User: What surface does my antibody Fv cover on its target, a TNase-like domain-containing protein from unclassified Candidatus Saccharibacteria?

Target: MNGKQEKIRFIGVDTPETHKPNTPVQCYGPAAAAFTKNTIGSQRVRLGSDSLSTDRDRYGRLLRYVYLQDGTFLNERLVSEGYAFYYPYFPFTKSDQFSADQQAAMAAHRGLWGNCQPTPTDKGGWISNNQG

Starting Fv: VH: QVQLQETGGGLVQPGGSMKISCVTSGFDLSISDISWVRQSPGKGLEWVAEIEMEVDGYTTYYAPSVKGRFTVSRDDSQNMVYLQMNNLRAEDTGIYYCAQSDKMDPDVNYWGQGTTVTVSS VL: DIVLTQTPLTLPVSPGQRATISCRASQSLDDDDDNVLNWYQQKPGQPPKLLVHAVSNLASGVPARFSGSGSGTDFTLTIHPVEPEDFATYYCQQLSEGSSTFGGGTKLEIK

Predicted starting complex, target first:
Amino acid sequence: MNGKQEKIRFIGVDTPETHKPNTPVQCYGPAAAAFTKNTIGSQRVRLGSDSLSTDRDRYGRLLRYVYLQDGTFLNERLVSEGYAFYYPYFPFTKSDQFSADQQAAMAAHRGLWGNCQPTPTDKGGWISNNQG
Amino acid sequence: QVQLQETGGGLVQPGGSMKISCVTSGFDLSISDISWVRQSPGKGLEWVAEIEMEVDGYTTYYAPSVKGRFTVSRDDSQNMVYLQMNNLRAEDTGIYYCAQSDKMDPDVNYWGQGTTVTVSS
Amino acid sequence: DIVLTQTPLTLPVSPGQRATISCRASQSLDDDDDNVLNWYQQKPGQPPKLLVHAVSNLASGVPARFSGSGSGTDFTLTIHPVEPEDFATYYCQQLSEGSSTFGGGTKLEIK
């Protein structure tokens, strides 16, 4: 990957921040990063696009769904296991599915929902609290 | 229709202060990032500051040339973004634009018409 | 701290011809995870308008006669054929999270 690697932004998810400039490390951010890294490992993944999404985000990352070789839909699993918030502010075709997954994760106190006491925002989003 | 309109520019002496505003309509400011970009005669465009939406923590960023002197803020309920400029210098002179952007959709890139700030003795 | 150098500063061209505008970065944009290279058009009395995102992706509503290319430190905006409404000033922009830099601009003039 000689400097032509493509970076992927996962459609529909908002993980707690770990390395964002001027932002403290958020609760469950390192756990979400570790889960993603360990779950993918060195395997090739399948990438899907969404008809309502642009191909790239503002910073040039590919906007994709990520599927593991065993069929796991990683974007959804991050939400359903409480490693990420559902990100509803941009259209994608699986939004109702991810909303339901978040509700189930909240009700079951999975991951960040049981460990971080995330704060709601005025527009129905969520922010993980600082790790601290 | 998306609109941004900058107001509050004018003449100010070096060392002075000024607050300029960005009035927005036609989009949901509360889920938008807003940046300030200035343009001077002979120097072209310079990114100045940015403020992110609430779900991203209202995080602010500044160009090195203005860090410590300028403060960006927002009031989403009134559709307003502000730039407080302190200790103004001659090189701060220019047309100041506010611009809307979106982290997930690069086609979202709307600018106001600008307001002129002149820092002169 | 990335410096963008645009050439030429002024480009006279006749309608129907090809215009090529260069942007050179002081360091490679391929080595940073989040750097993108964009192009803007600015007509007199108007704010800048995004033409090209991430090197080669045309913004919505931008005609196919505009194209962007390049990598590393060397980037190009091409207009073919040039139309009368295309004379304007063109800026390249480097953008990353929390930082941005613009080139000095290239004024496209009708010859």

Advisor: It covers mostly loops, bearing basic residues (Lys20, Arg58, Arg61, Lys123) and aromatic ones (Tyr59, Tyr87, Tyr89, Phe90). Numbering runs sequentially along each chain. All structures and outcomes here are predictions from a model, untested by experiment.

User: Heavy Met53, in CDR-H2, rests against target Tyr87. What would you anticipate from M53F as a first step?

Advisor: A predicted improvement, making this the running best. The phenylalanine lies against target Tyr89 instead, and light Glu97 gains a salt bridge to target Lys20. Pairing two aromatic rings probably suits this patch.

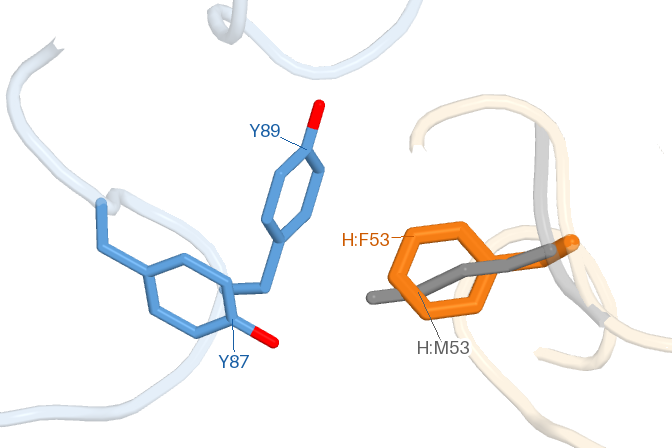
Heavy M53F beside target Tyr87 and Tyr89, with the old side chain gray, the new one orange and target residues blue. These views use one predicted model apiece and draw its polar contacts as dashes; some don't hold up in repeat predictions, and the text doesn't count them.

User: Light Asn35, in CDR-L1, has no lasting target contact. Does N35S leave binding intact?

Advisor: Yes, predicted binding is essentially untouched. Serine makes no lasting contact either, which may be why. The asparagine stays.

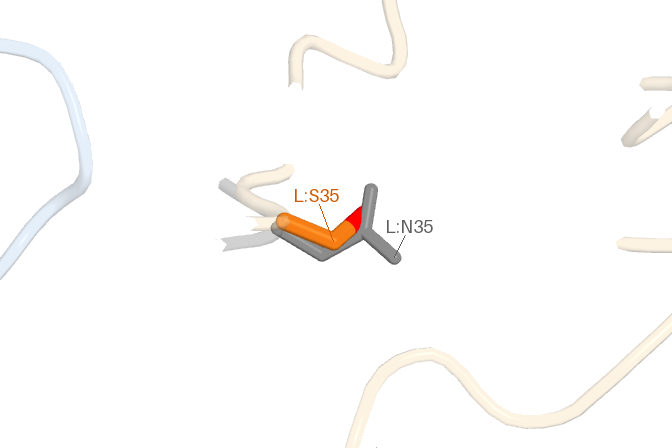
Light N35S, with no target residue near enough to draw.

User: Heavy Asp56, in CDR-H2, touches target Lys20 but sits near the like charge of target Glu17. Should I expect a boost from D56L?

Advisor: No, expect a decline. Leucine only grazes Lys20, and heavy Glu54 loses its hydrogen bond to the backbone of target Asp122. Having an acid beside the lysine may outweigh any repulsion from Glu17.

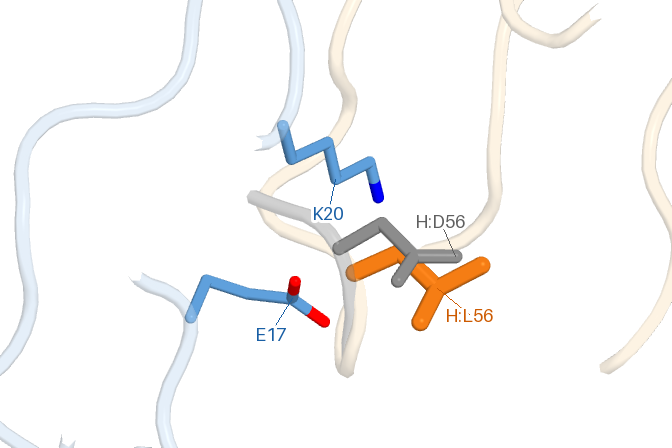
Heavy D56L with target Glu17 and Lys20.

User: I only have budget for improvements. Light Val36, in CDR-L1, leans on target Tyr59. Does V36S qualify?

Advisor: It doesn't; predicted binding is flat. Serine still meets Tyr59, suggesting that this contact does not depend on valine's hydrophobicity.

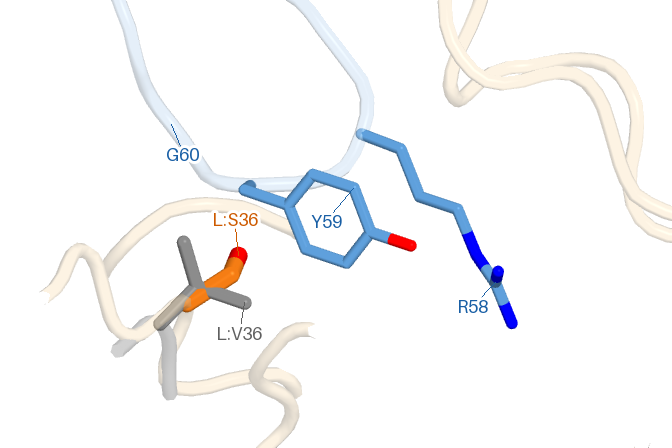
Light V36S with target Arg58, Tyr59 and Gly60.

User: Heavy Asp28, in CDR-H1, forms a salt bridge with target Lys123. Does D28N leave binding unchanged?

Advisor: No, computed binding goes down. Asparagine holds no steady contact with the target. It is similar in size but neutral, so the missing charge is the likely cause.

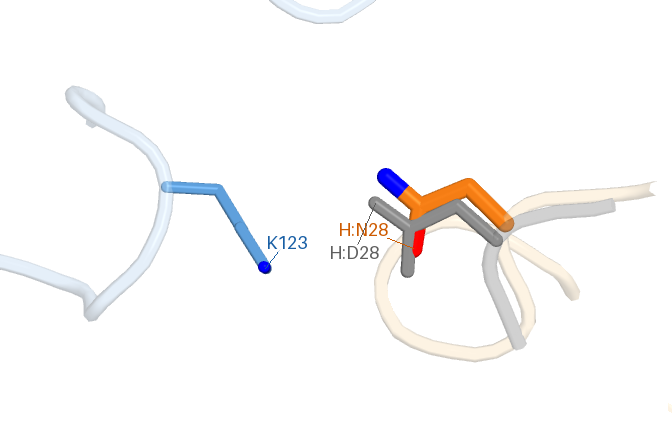
Heavy D28N with target Lys123.

User: Heavy Ile31, in CDR-H1, sits against target Tyr89 and Lys123. Does I31M give stronger binding than the running best?

Advisor: No, modelled binding weakens. Methionine reaches both residues, but heavy Phe53 loses its contact with Tyr89. The longer, flexible side chain may disturb the packing around that ring.

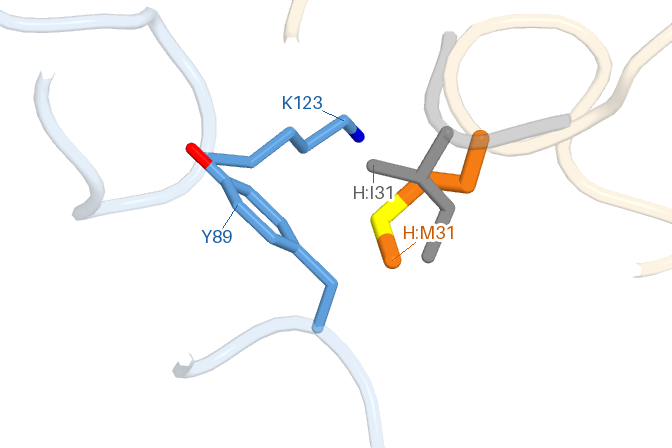
Heavy I31M with target Tyr89 and Lys123.

User: Light Asp33, in CDR-L1, just brushes target Lys7. What would you anticipate from D33N?

Advisor: Essentially no predicted change. Asparagine brushes Lys7 too, and charge probably counts for little in so marginal a contact. The running best still carries only heavy M53F.

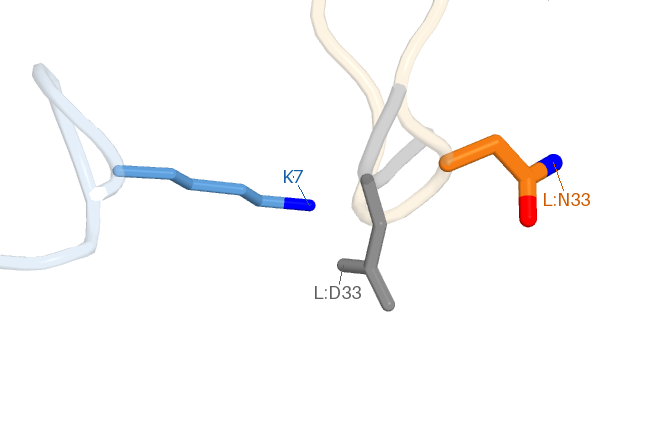
Light D33N with target Lys7.

User: Heavy Asp102, in CDR-H3, makes glancing contact with target Arg58 and Phe90. Does D102H leave binding intact?

Advisor: Yes, and it is predicted to improve it, so this substitution joins M53F in the running best. Histidine settles against Phe90, plausibly a better neighbour for a ring than for a carboxylate.

Shifts elsewhere may contribute. Heavy Asp33 gains a salt bridge to target Arg58, and heavy Glu54 a hydrogen bond to target Tyr89. Heavy Asp28 loses its bridge to target Lys123, so that pairing seems dispensable in this arrangement.

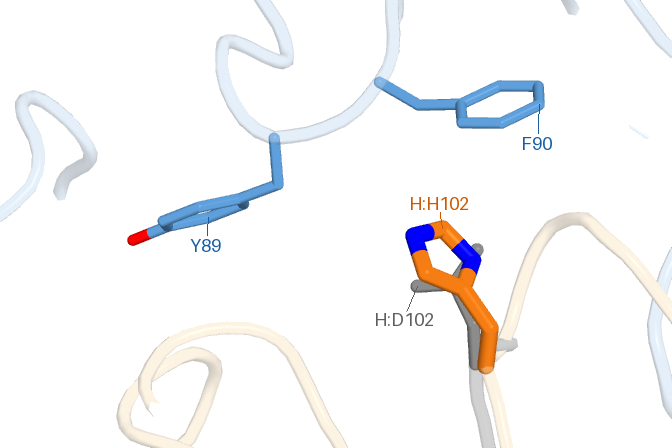
Heavy D102H with target Tyr89 and Phe90.

User: Light Leu95, in CDR-L3, contacts target Arg58 and Tyr59. Should I expect L95F to boost binding?

Advisor: No, expect no change. Phenylalanine keeps both partners, and heavy Lys103 adds a hydrogen bond to Tyr59 without evident benefit. Leucine apparently supplies enough packing already, and it stays.

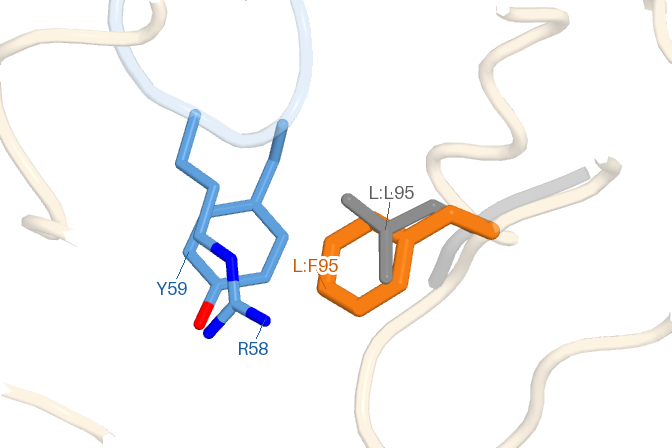
Light L95F with target Arg58 and Tyr59.

User: In the running best, heavy Ile31 touches only target Tyr89. Does I31H earn a place in my budget?

Advisor: It doesn't; predicted binding goes down. Histidine touches target Tyr89, Asp122 and Lys123 and hydrogen-bonds to Asp122. However, heavy Asp33 loses its bridge to target Arg58, and heavy Glu54 its hydrogen bond to Tyr89. Together with the methionine step, this suggests that isoleucine's compact, branched shape better accommodates the surrounding contacts.

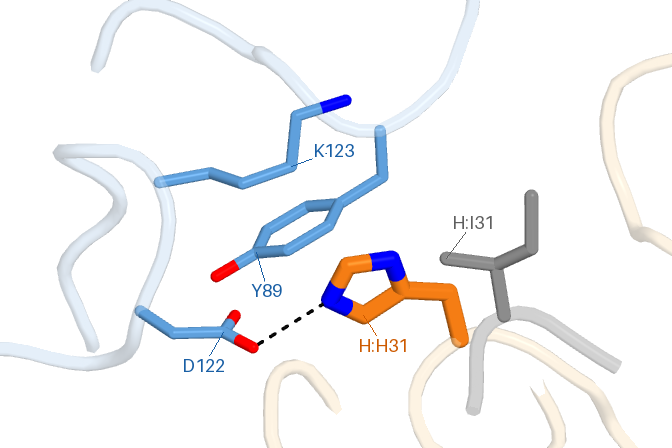
Heavy I31H with target Tyr89, Asp122 and Lys123.

User: Heavy Ser101, in CDR-H3, touches target Arg58 and hydrogen-bonds to it. Does S101W leave binding unchanged?

Advisor: Yes, about unchanged in the prediction, so serine stays. Tryptophan lies against Arg58 without the hydrogen bond, while heavy Ile31, Phe53 and Lys103 gain contact with target Phe90. Light Asp34 loses a salt bridge to target Lys7, and the gains and losses may cancel.

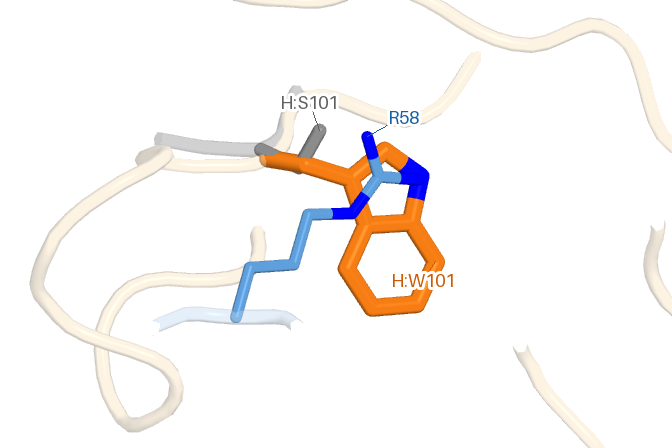
Heavy S101W with target Arg58.

User: Light Glu97, in CDR-L3, rests on target Tyr59. Does E97L bind more strongly than the running best?

Advisor: No, binding is predicted to weaken. Leucine also rests on Tyr59, so the local contact doesn't explain it. The cost may be indirect, since heavy Asp33 loses its bridge to target Arg58 and heavy Glu54 lets go of target Tyr89.

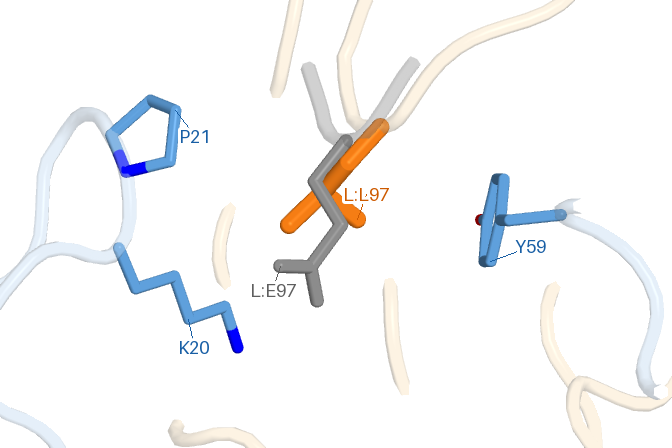
Light E97L with target Lys20, Pro21 and Tyr59.

User: Heavy Glu50, in CDR-H2, makes a salt bridge with target Arg58. What outcome would you anticipate for E50L?

Advisor: A predicted decline. Leucine has no stable target contact, and heavy Ser101 loses its packing against Arg58. That arginine probably needs the charged partner, which a hydrocarbon cannot replace.

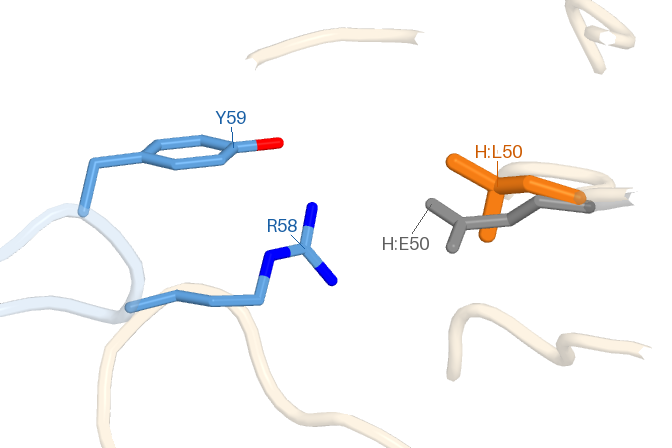
Heavy E50L with target Arg58 and Tyr59.

User: Heavy Asp105, in CDR-H3, lies against target Thr54 and Phe90. Does binding survive D105E?

Advisor: Yes, computed binding is essentially untouched, and the running best stands. Glutamate keeps only the Phe90 contact, and heavy Ser101 loses its hydrogen bond to target Arg58. The site seems to tolerate either length of acid.

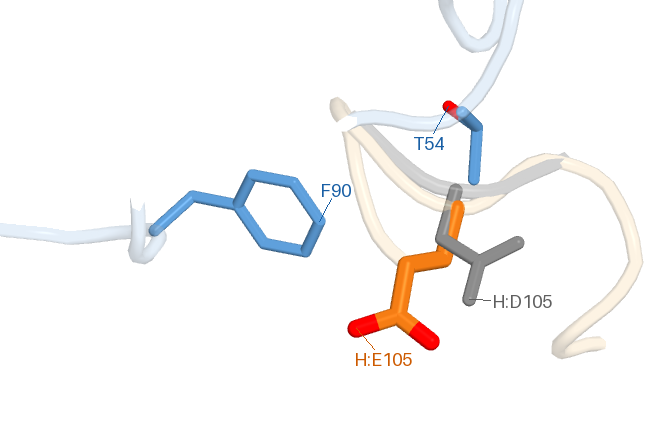
Heavy D105E with target Thr54 and Phe90.

User: Heavy Val55, in CDR-H2, nestles against target Tyr89. Should I expect a boost from V55M?

Advisor: No, expect a large decline. Methionine keeps Tyr89 and extends to target Asp14 and Tyr87, but heavy Glu54 loses its packing against Tyr89 and its hydrogen bonds to target Tyr89 and Thr121. The longer side chain probably pushes its neighbour out of position.

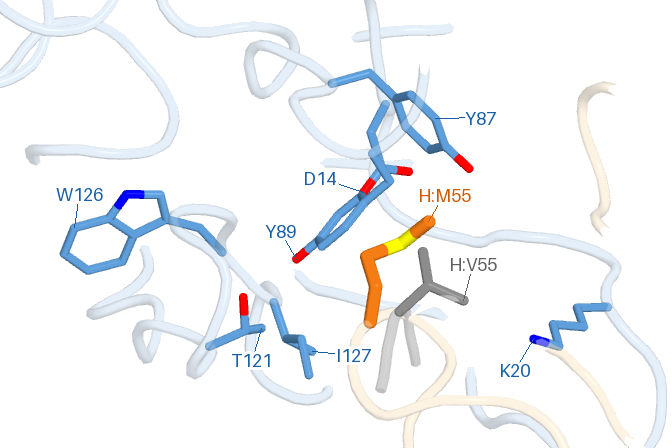
Heavy V55M with nearby target residues including Asp14, Tyr87, Tyr89 and Thr121.

User: Which design comes out best overall?

Advisor: The one carrying heavy M53F and D102H. It is predicted to bind far better than the start, with a confidently modelled interface.

Final Fv: VH: QVQLQETGGGLVQPGGSMKISCVTSGFDLSISDISWVRQSPGKGLEWVAEIEFEVDGYTTYYAPSVKGRFTVSRDDSQNMVYLQMNNLRAEDTGIYYCAQSHKMDPDVNYWGQGTTVTVSS VL: DIVLTQTPLTLPVSPGQRATISCRASQSLDDDDDNVLNWYQQKPGQPPKLLVHAVSNLASGVPARFSGSGSGTDFTLTIHPVEPEDFATYYCQQLSEGSSTFGGGTKLEIK

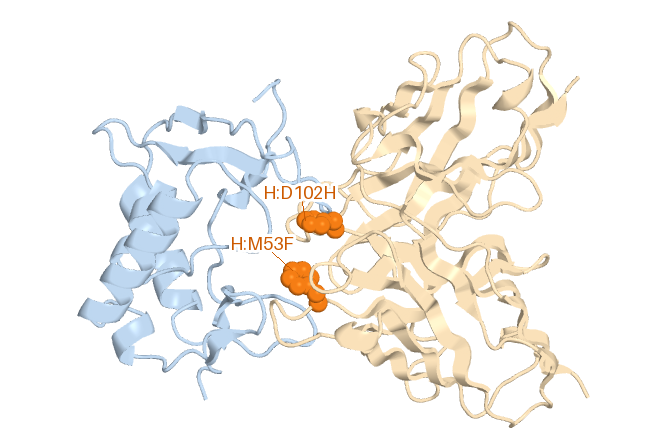
The final complex, with the target pale blue, the binder pale orange and the heavy M53F and D102H side chains as orange spheres.

User: What does this target want from a binder?

Advisor: The predictions favor rings against its aromatic patch: heavy Phe53 on target Tyr89, and heavy His102 on target Phe90. Around Tyr89 they favor compact, branched side chains at heavy 31 and 55, with heavy Glu54 free to hydrogen-bond.

They also favor acids facing the basic residues, notably heavy Glu50 at target Arg58 and heavy Asp56 at target Lys20. Heavy Asp33 and Glu52 bridge to those two residues respectively, though no step probes them. Light 97 likewise does better as glutamate than as leucine, for less clear reasons.

The substitutions at light 33, 35, 36 and 95 and heavy 101 and 105 make little predicted difference. The predictions argue against neutralizing well-placed acids or putting longer side chains at heavy 31 and 55, where reaching further can cost the contacts already there.